A tryptophan stands out on one helix of the target, pyruvate carboxylase subunit B from Geoglobus acetivorans, in a site that mixes aromatic rings, aliphatic side chains and charges. Facing it is a 78-residue helical minibinder. Every structure and outcome here is a prediction, with no measurement behind it.

Target sequence, possibly a single domain: MSVYHDLKKSLEKYFEDVREGGFSYKRIEWELDNLIYPYIGNFLATGDISRDEARELFRYCEERLKEFREDL

Starting binder: MLTPEEKRIESLSLLAAIYFKKDVKGLGPESEEELLESFATDFVNIIKKGDPSLTDEQLEKIRQIFIRVVRKFVKKNQ

Here is the predicted structure of the unmutated complex.
Amino acid sequence: MSVYHDLKKSLEKYFEDVREGGFSYKRIEWELDNLIYPYIGNFLATGDISRDEARELFRYCEERLKEFREDL
Amino acid sequence: MLTPEEKRIESLSLLAAIYFKKDVKGLGPESEEELLESFATDFVNIIKKGDPSLTDEQLEKIRQIFIRVVRKFVKKNQ
């Protein structure tokens, strides 16, 4: 099973869990910026995922994050 | 049953577990435990930075969830 597949499954679980738990946009955004994106970046830097795979993971996370946004 | 907070911590811990599995390869049991303790300390520090209101008791529970998740993931893939 590839690193990309494991990462994607973990992210799917994360967004499912935070949605069910009702966590704020700011909390999720902070965790993306300070935990999740750094981990994805490290796997790209080590070559465990490709540039296209990293781009897809970043895109997935940004799309899921939009779902928590409310009108300001 | 896990609380929403515990579920979130578990899913974040899985990201670190994938990375830990790569770093632990070829290590003996003592070195693996030292690396796990280092990963757990780093994880807890990041979580605390994002939520300064967490008590020491809550942070210890977070640490134990992390350790359990990482150990389970490595064992499953060995």
């Amino acid at each position: 099973m590839s690193v990309y597949h494991d990462l994607k499954k973990s992210l799917e679980k994360y967004f499912e869990d935070v949605r069910e738990g009702g966590f704020s946009y700011k909390r999720i955004e902070w965790e993306l910026d300070n935990l999740i994106y750094p981990y994805i970046g490290n796997f790209l830097a080590t070559g465990d995922i490709s540039r296209d795979e990293a781009r897809e993971l970043f895109r997935y996370c940004e799309e899921r994050l939009k779902e928590f946004r409310e009108d300001l | 049953m896990l609380t929403p907070e515990e579920k979130r911590i578990e899913s974040l811990s899985l990201l670190a577990a994938i990375y830990f599995k790569k770093d632990v390869k070829g290590l003996g049991p003592e070195s693996e435990e030292e690396l796990l303790e280092s990963f757990a300390t780093d994880f807890v520090n990041i979580i605390k930075k994002g939520d300064p209101s967490l008590t020491d008791e809550q942070l210890e529970k977070i640490r134990q969830i992390f350790i359990r998740v990482v150990r389970k993931f490595v064992k499953k893939n060995q």

## Variant 1

Q: Is it worth replacing binder residues E to I at position 5, L to M at 15, A to L at 16 and G to Q at 50?

A: No, predicted binding is far worse than the start's. Q50 reaches target R27, W30 and E31, but binder Y19, F43 and K49 lose target Y39, L35 and W30, respectively. The added bulk may displace them.

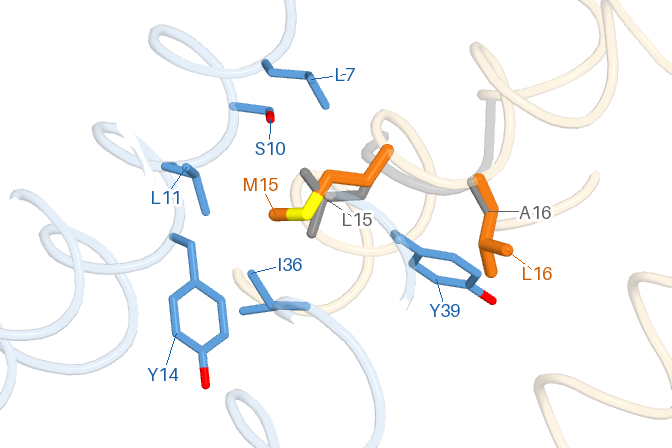
L to M at 15 and A to L at 16 (old gray, new orange), with target S10, L11, I36 and Y39 in blue. The close-ups each come from a single predicted structure, whose polar contacts are dashed; the text counts only contacts that most of the models share.

## Variant 2

Q: Do L to A at position 12, K to R at 22, I to V at 46 and F to E at 73 improve binding?

A: No, computed binding stays about the same, so the starting design stays. A12 gives up target I36, while V46 adds target N34 and R22 preserves the salt bridge to target D48. Gains and losses may cancel.

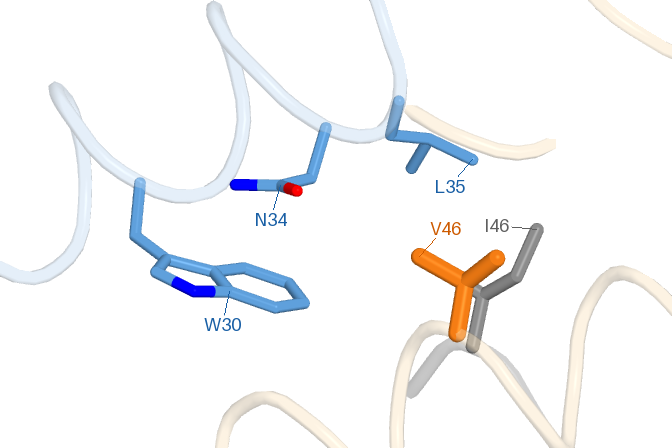
I to V at 46, with target W30, N34 and L35.

## Variant 3

Q: How do L to F at position 14, A to P at 16, F to M at 43 and I to V at 46 fare?

A: They fare worse in the prediction. M43 only grazes target L35, and binder L15 loses target S10 and L11. Proline, lacking a backbone hydrogen bond donor, may distort the first helix.

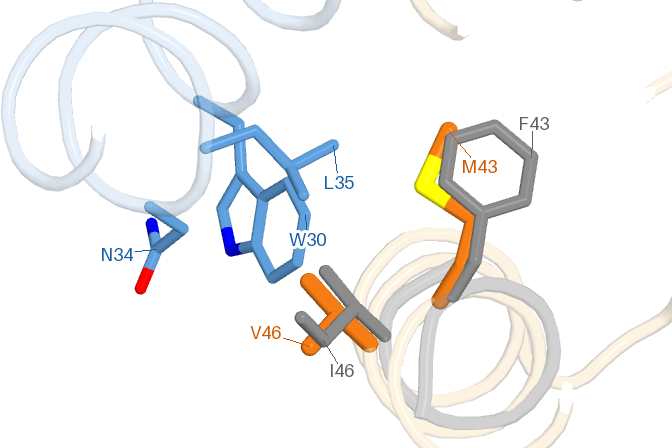
I to V at 46 and F to M at 43, with target W30 and L35.

## Variant 4

Q: Is binding diminished by R to F at position 8, L to V at 12, I to V at 18 and I to F at 46?

A: Yes, predicted binding falls sharply, with no reliable placement on the target. Phenylalanine cannot reproduce R8's salt bridge to target E31, though any of these replacements could contribute.

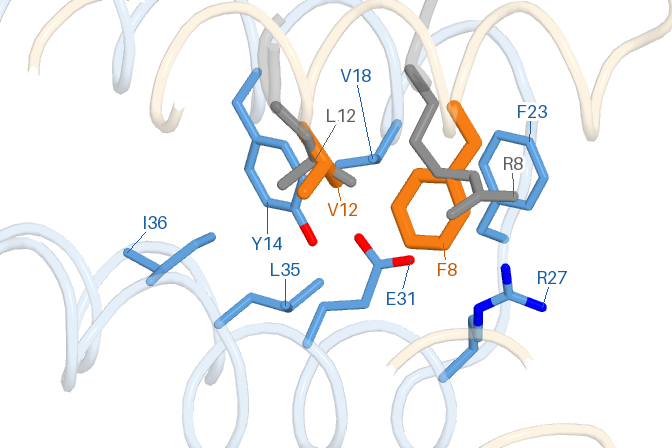
R to F at 8 and L to V at 12, with target Y14, F23 and E31.

## Variant 5

Q: Are E to D at position 5, L to K at 14, I to N at 18 and F to Y at 73 worth pursuing?

A: No, modelled binding is far worse. Where I18 meets target D6, L7 and F43, polar N18 keeps only F43. K14 loses leucine's contact with target K13, perhaps through charge repulsion.

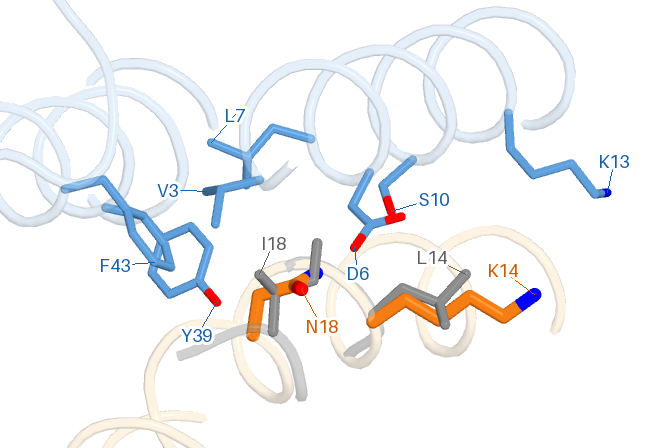
I to N at 18 and L to K at 14, with target L7, K13 and F43.

## Variant 6

Q: Does pairing R to Q at position 8 with F to L at 73 help?

A: No, expected binding is much weaker. Q8 still rests against target V18 and F23, but a hydrogen bond replaces the salt bridge to target E31. Binder position 73 hardly reaches the target, so the lost charge is the likelier cause.

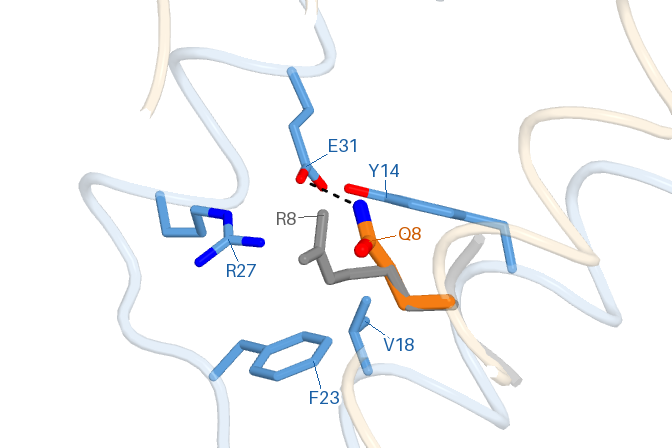
R to Q at 8, with target V18, F23 and E31.

## Variant 7

Q: How does the binder fare with E to L at position 10, L to D at 15, Y to F at 19 and K to G at 22?

A: Far worse in the prediction, which leaves its position uncertain. The side chains that bridge to target K13 and D48 are gone, and aspartate probably suits the hydrophobic target L11 and I36 poorly.

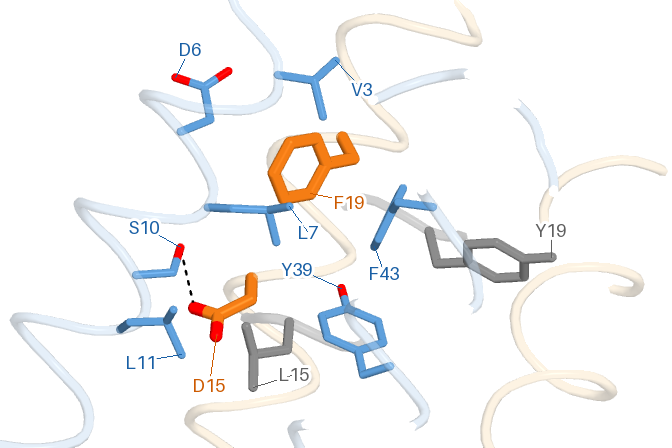
L to D at 15 and Y to F at 19, with target L11, Y39 and F43.

## Variant 8

Q: Do L to E at position 12 and G to R at 50 weaken binding?

A: Yes, computed binding drops steeply, and no dependable complex emerges. L12 normally lies against target Y14 and I36, where burying a charge could be costly. Arginine may also crowd position 50.

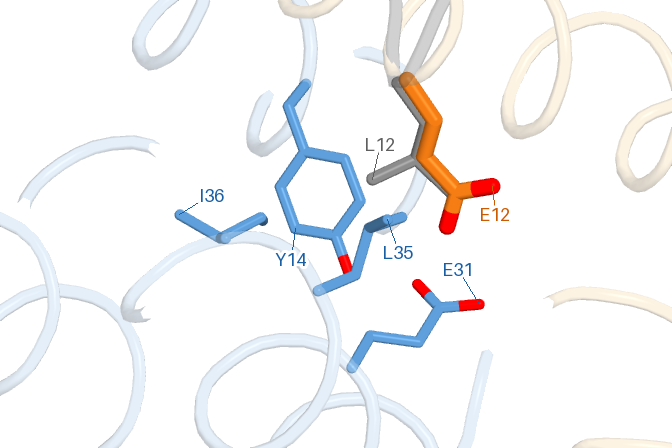
L to E at 12, with target Y14, E31 and I36.

## Variant 9

Q: Is there value in E to K at position 5, R to P at 8, L to K at 15 and A to D at 16?

A: No, predicted binding is far worse, and the new contacts cannot be trusted. Proline removes the bridge to target E31 and may kink the helix, while two nonpolar interface residues become charged.

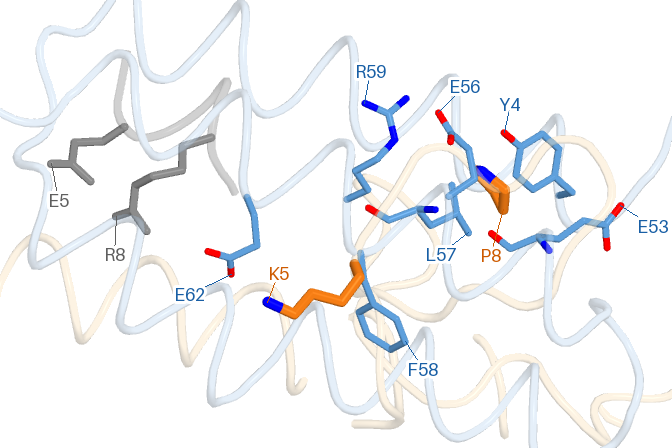
R to P at 8 and E to K at 5, overlaid on the earlier design's pose, with target E53, E56 and R59.

## Variant 10

Q: Does binding rise with P to L at position 4, E to Y at 5, A to M at 16 and G to Y at 50?

A: No, modelled binding falls heavily, without a convincing arrangement. Larger side chains may not fit where A16 meets target Y39 and G50 skims target R27 and W30.

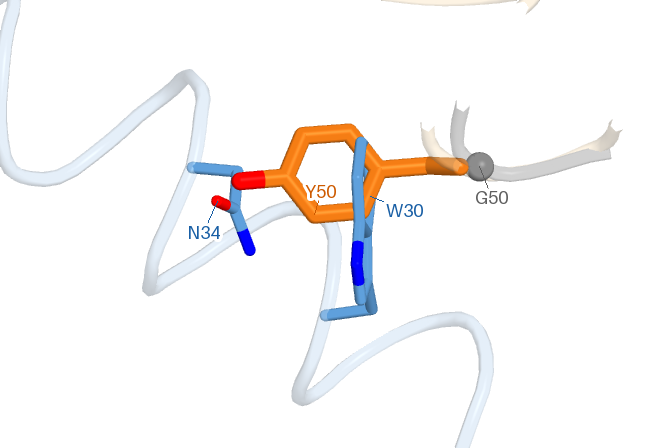
G to Y at 50, overlaid on the earlier design's pose, with target W30 and N34.

## Variant 11

Q: How does K to R at position 7 with L to K at 15 compare with the best design so far?

A: It is predicted to fare far worse, with no clear docking. Arginine conserves the charge beside target D17, so suspicion falls on lysine replacing the leucine against target L11 and I36.

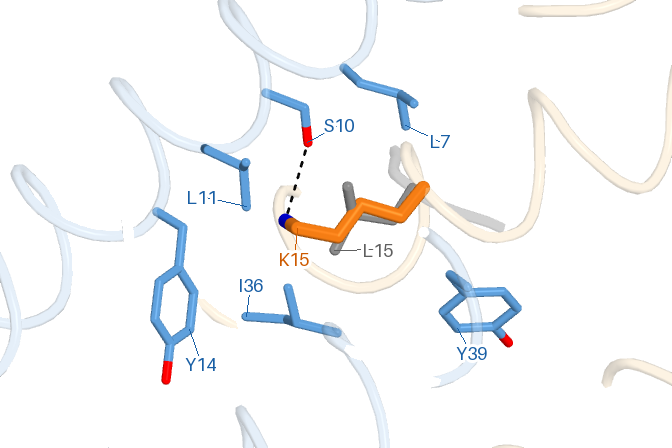
L to K at 15, with target S10, L11 and I36.

## Variant 12

Q: Is binding reduced by R to S at position 8, E to M at 10, S to N at 11 and K to M at 49?

A: Yes, expected binding is greatly reduced, and the geometry is unresolved. Removing R8 and E10, the salt bridge partners of target E31 and K13, may contribute.

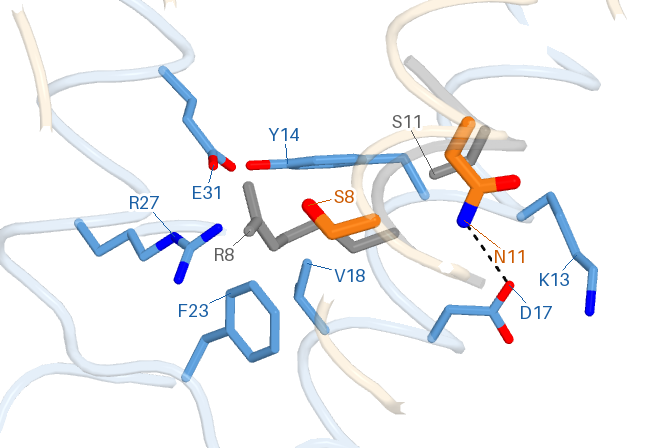
R to S at 8 and S to N at 11, with target K13, Y14 and E31.

## Variant 13

Q: Are L to I at position 15 and D to K at 23 worth pursuing?

A: Yes, predicted binding improves, and both carry forward in the best design so far. I15 keeps target I36 and trades target S10 and L11 for Y39, while binder L12 gains target E31. Branched isoleucine may fit better, but K23 could help indirectly despite having no lasting target contact.

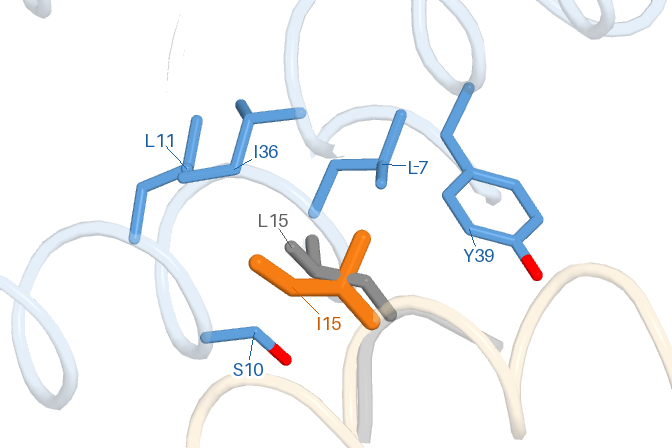
L to I at 15, with target L11, I36 and Y39.

## Variant 14

Q: Does adding K to W at position 7 and I to M at 18 strengthen binding?

A: No, computed binding is far worse than variant 13's. Both positions keep their partners, so their contacts do not explain it. Elsewhere, binder P4 loses target F23, and binder E10 loses its bridge to target K13.

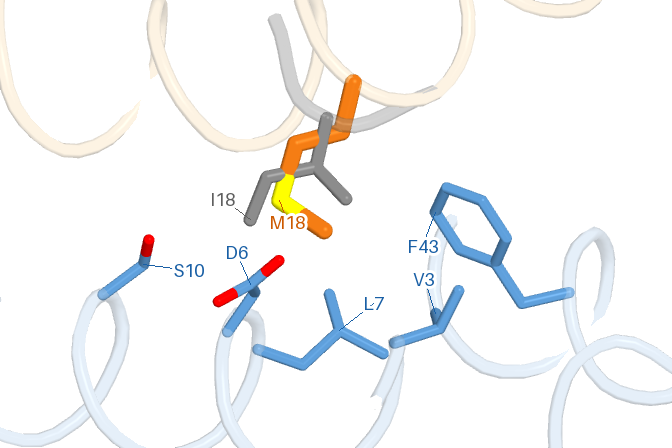
I to M at 18, with target D6, L7 and F43.

## Variant 15

Q: How do R to I at position 8, L to I at 12, I to W at 18 and D to Q at 51 fare?

A: Far worse than variant 13, by prediction. The salt bridges from R8 to target E31 and from D51 to target R27 vanish. I12 loses target I36 and W18 loses target L7. A new bridge from binder E5 to target R27 apparently cannot compensate.

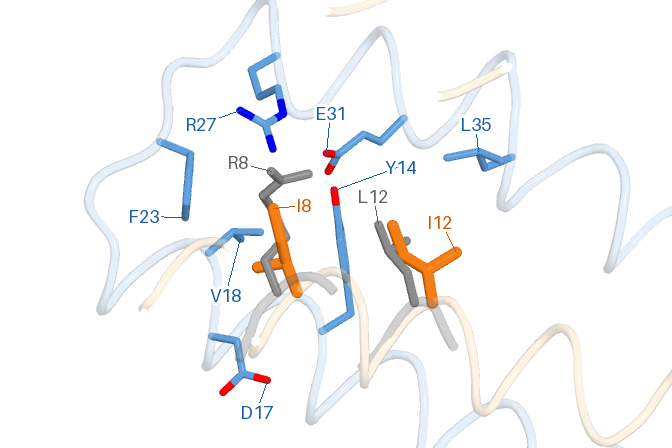
R to I at 8 and L to I at 12, with target Y14, F23 and E31.

## Variant 16

Q: Is binding diminished by E to W at position 5, I to F at 18, Y to I at 19 and F to N at 39?

A: Yes, modelled binding is much weaker. W5 merely brushes target F23, and F18 loses target L7, though I19 keeps tyrosine's partners. A ring may be the wrong shape at 18.

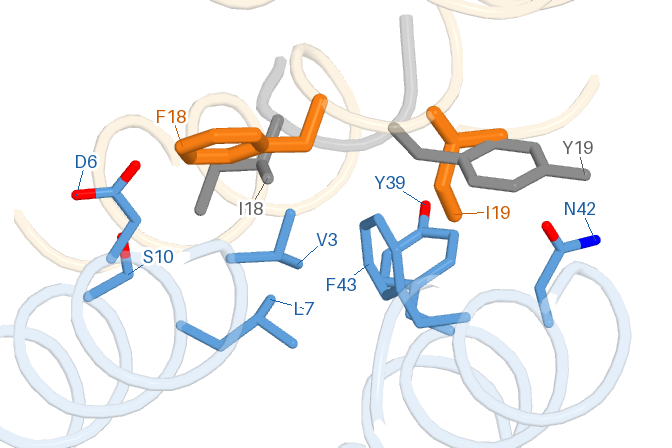
I to F at 18 and Y to I at 19, with target L7, Y39 and F43.

## Variant 17

Q: Are M to H at position 1, E to D at 5, K to I at 7 and F to L at 66 worth pursuing?

A: Yes, predicted binding beats variant 13's, and all four are kept. D5 and I7 retain target F23 and D17, respectively, while H1 and L66 lie outside the interface. Binder S11 gains a hydrogen bond to target D17, and binder E10 loses its bridge to target K13. Both shifts also occur in variant 14, so they do not explain the gain.

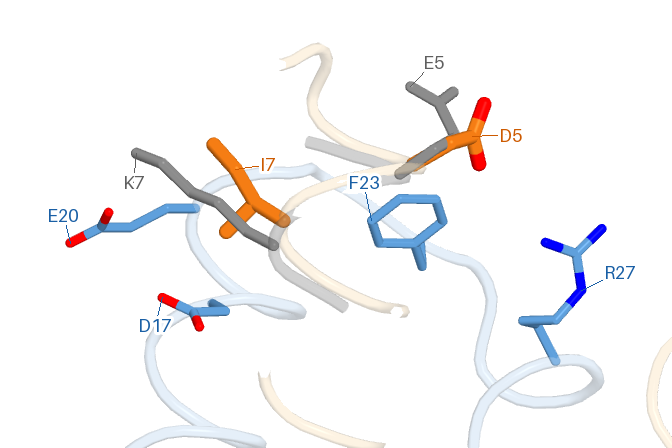
K to I at 7 and E to D at 5, with target D17 and F23.

## What this target wants

The best design overall is variant 17, which includes variant 13's replacements: HLTPDEIRIESLSLIAAIYFKKKVKGLGPESEEELLESFATDFVNIIKKGDPSLTDEQLEKIRQILIRVVRKFVKKNQ

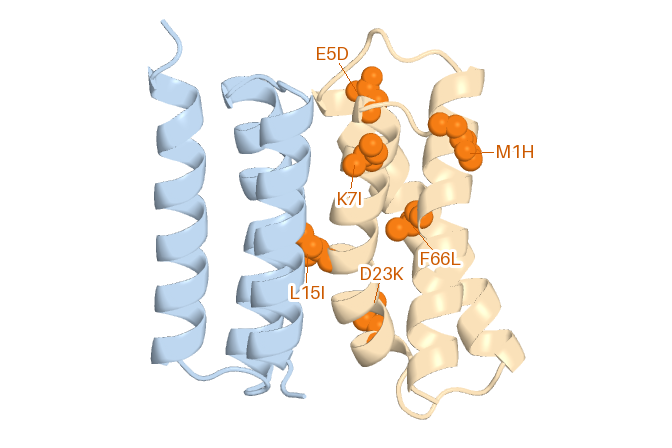
The final complex, with the target pale blue, the binder pale orange and side chains changed from the start as orange spheres.

The predictions favor a nonpolar stripe along the binder's first helix: L12 against target Y14 and I36, I15 against target L11 and I36, a small A16 beside target Y39, and I18 against target L7 and F43. Aromatic binder Y19 covers target Y39 and F43, while binder F43 and I46 on the second helix meet target L35.

They also favor complementary charges around that stripe, most clearly binder R8 with target E31. A positive side chain at binder position 22 pairs with target D48, and binder D51 with target R27.

Because every variant combines replacements, single-position lessons remain inferences. Still, the predictions argue against replacing R8 or I18, putting charge at 12 or 15, adding bulk at 16 or 50, and introducing proline within the first helix.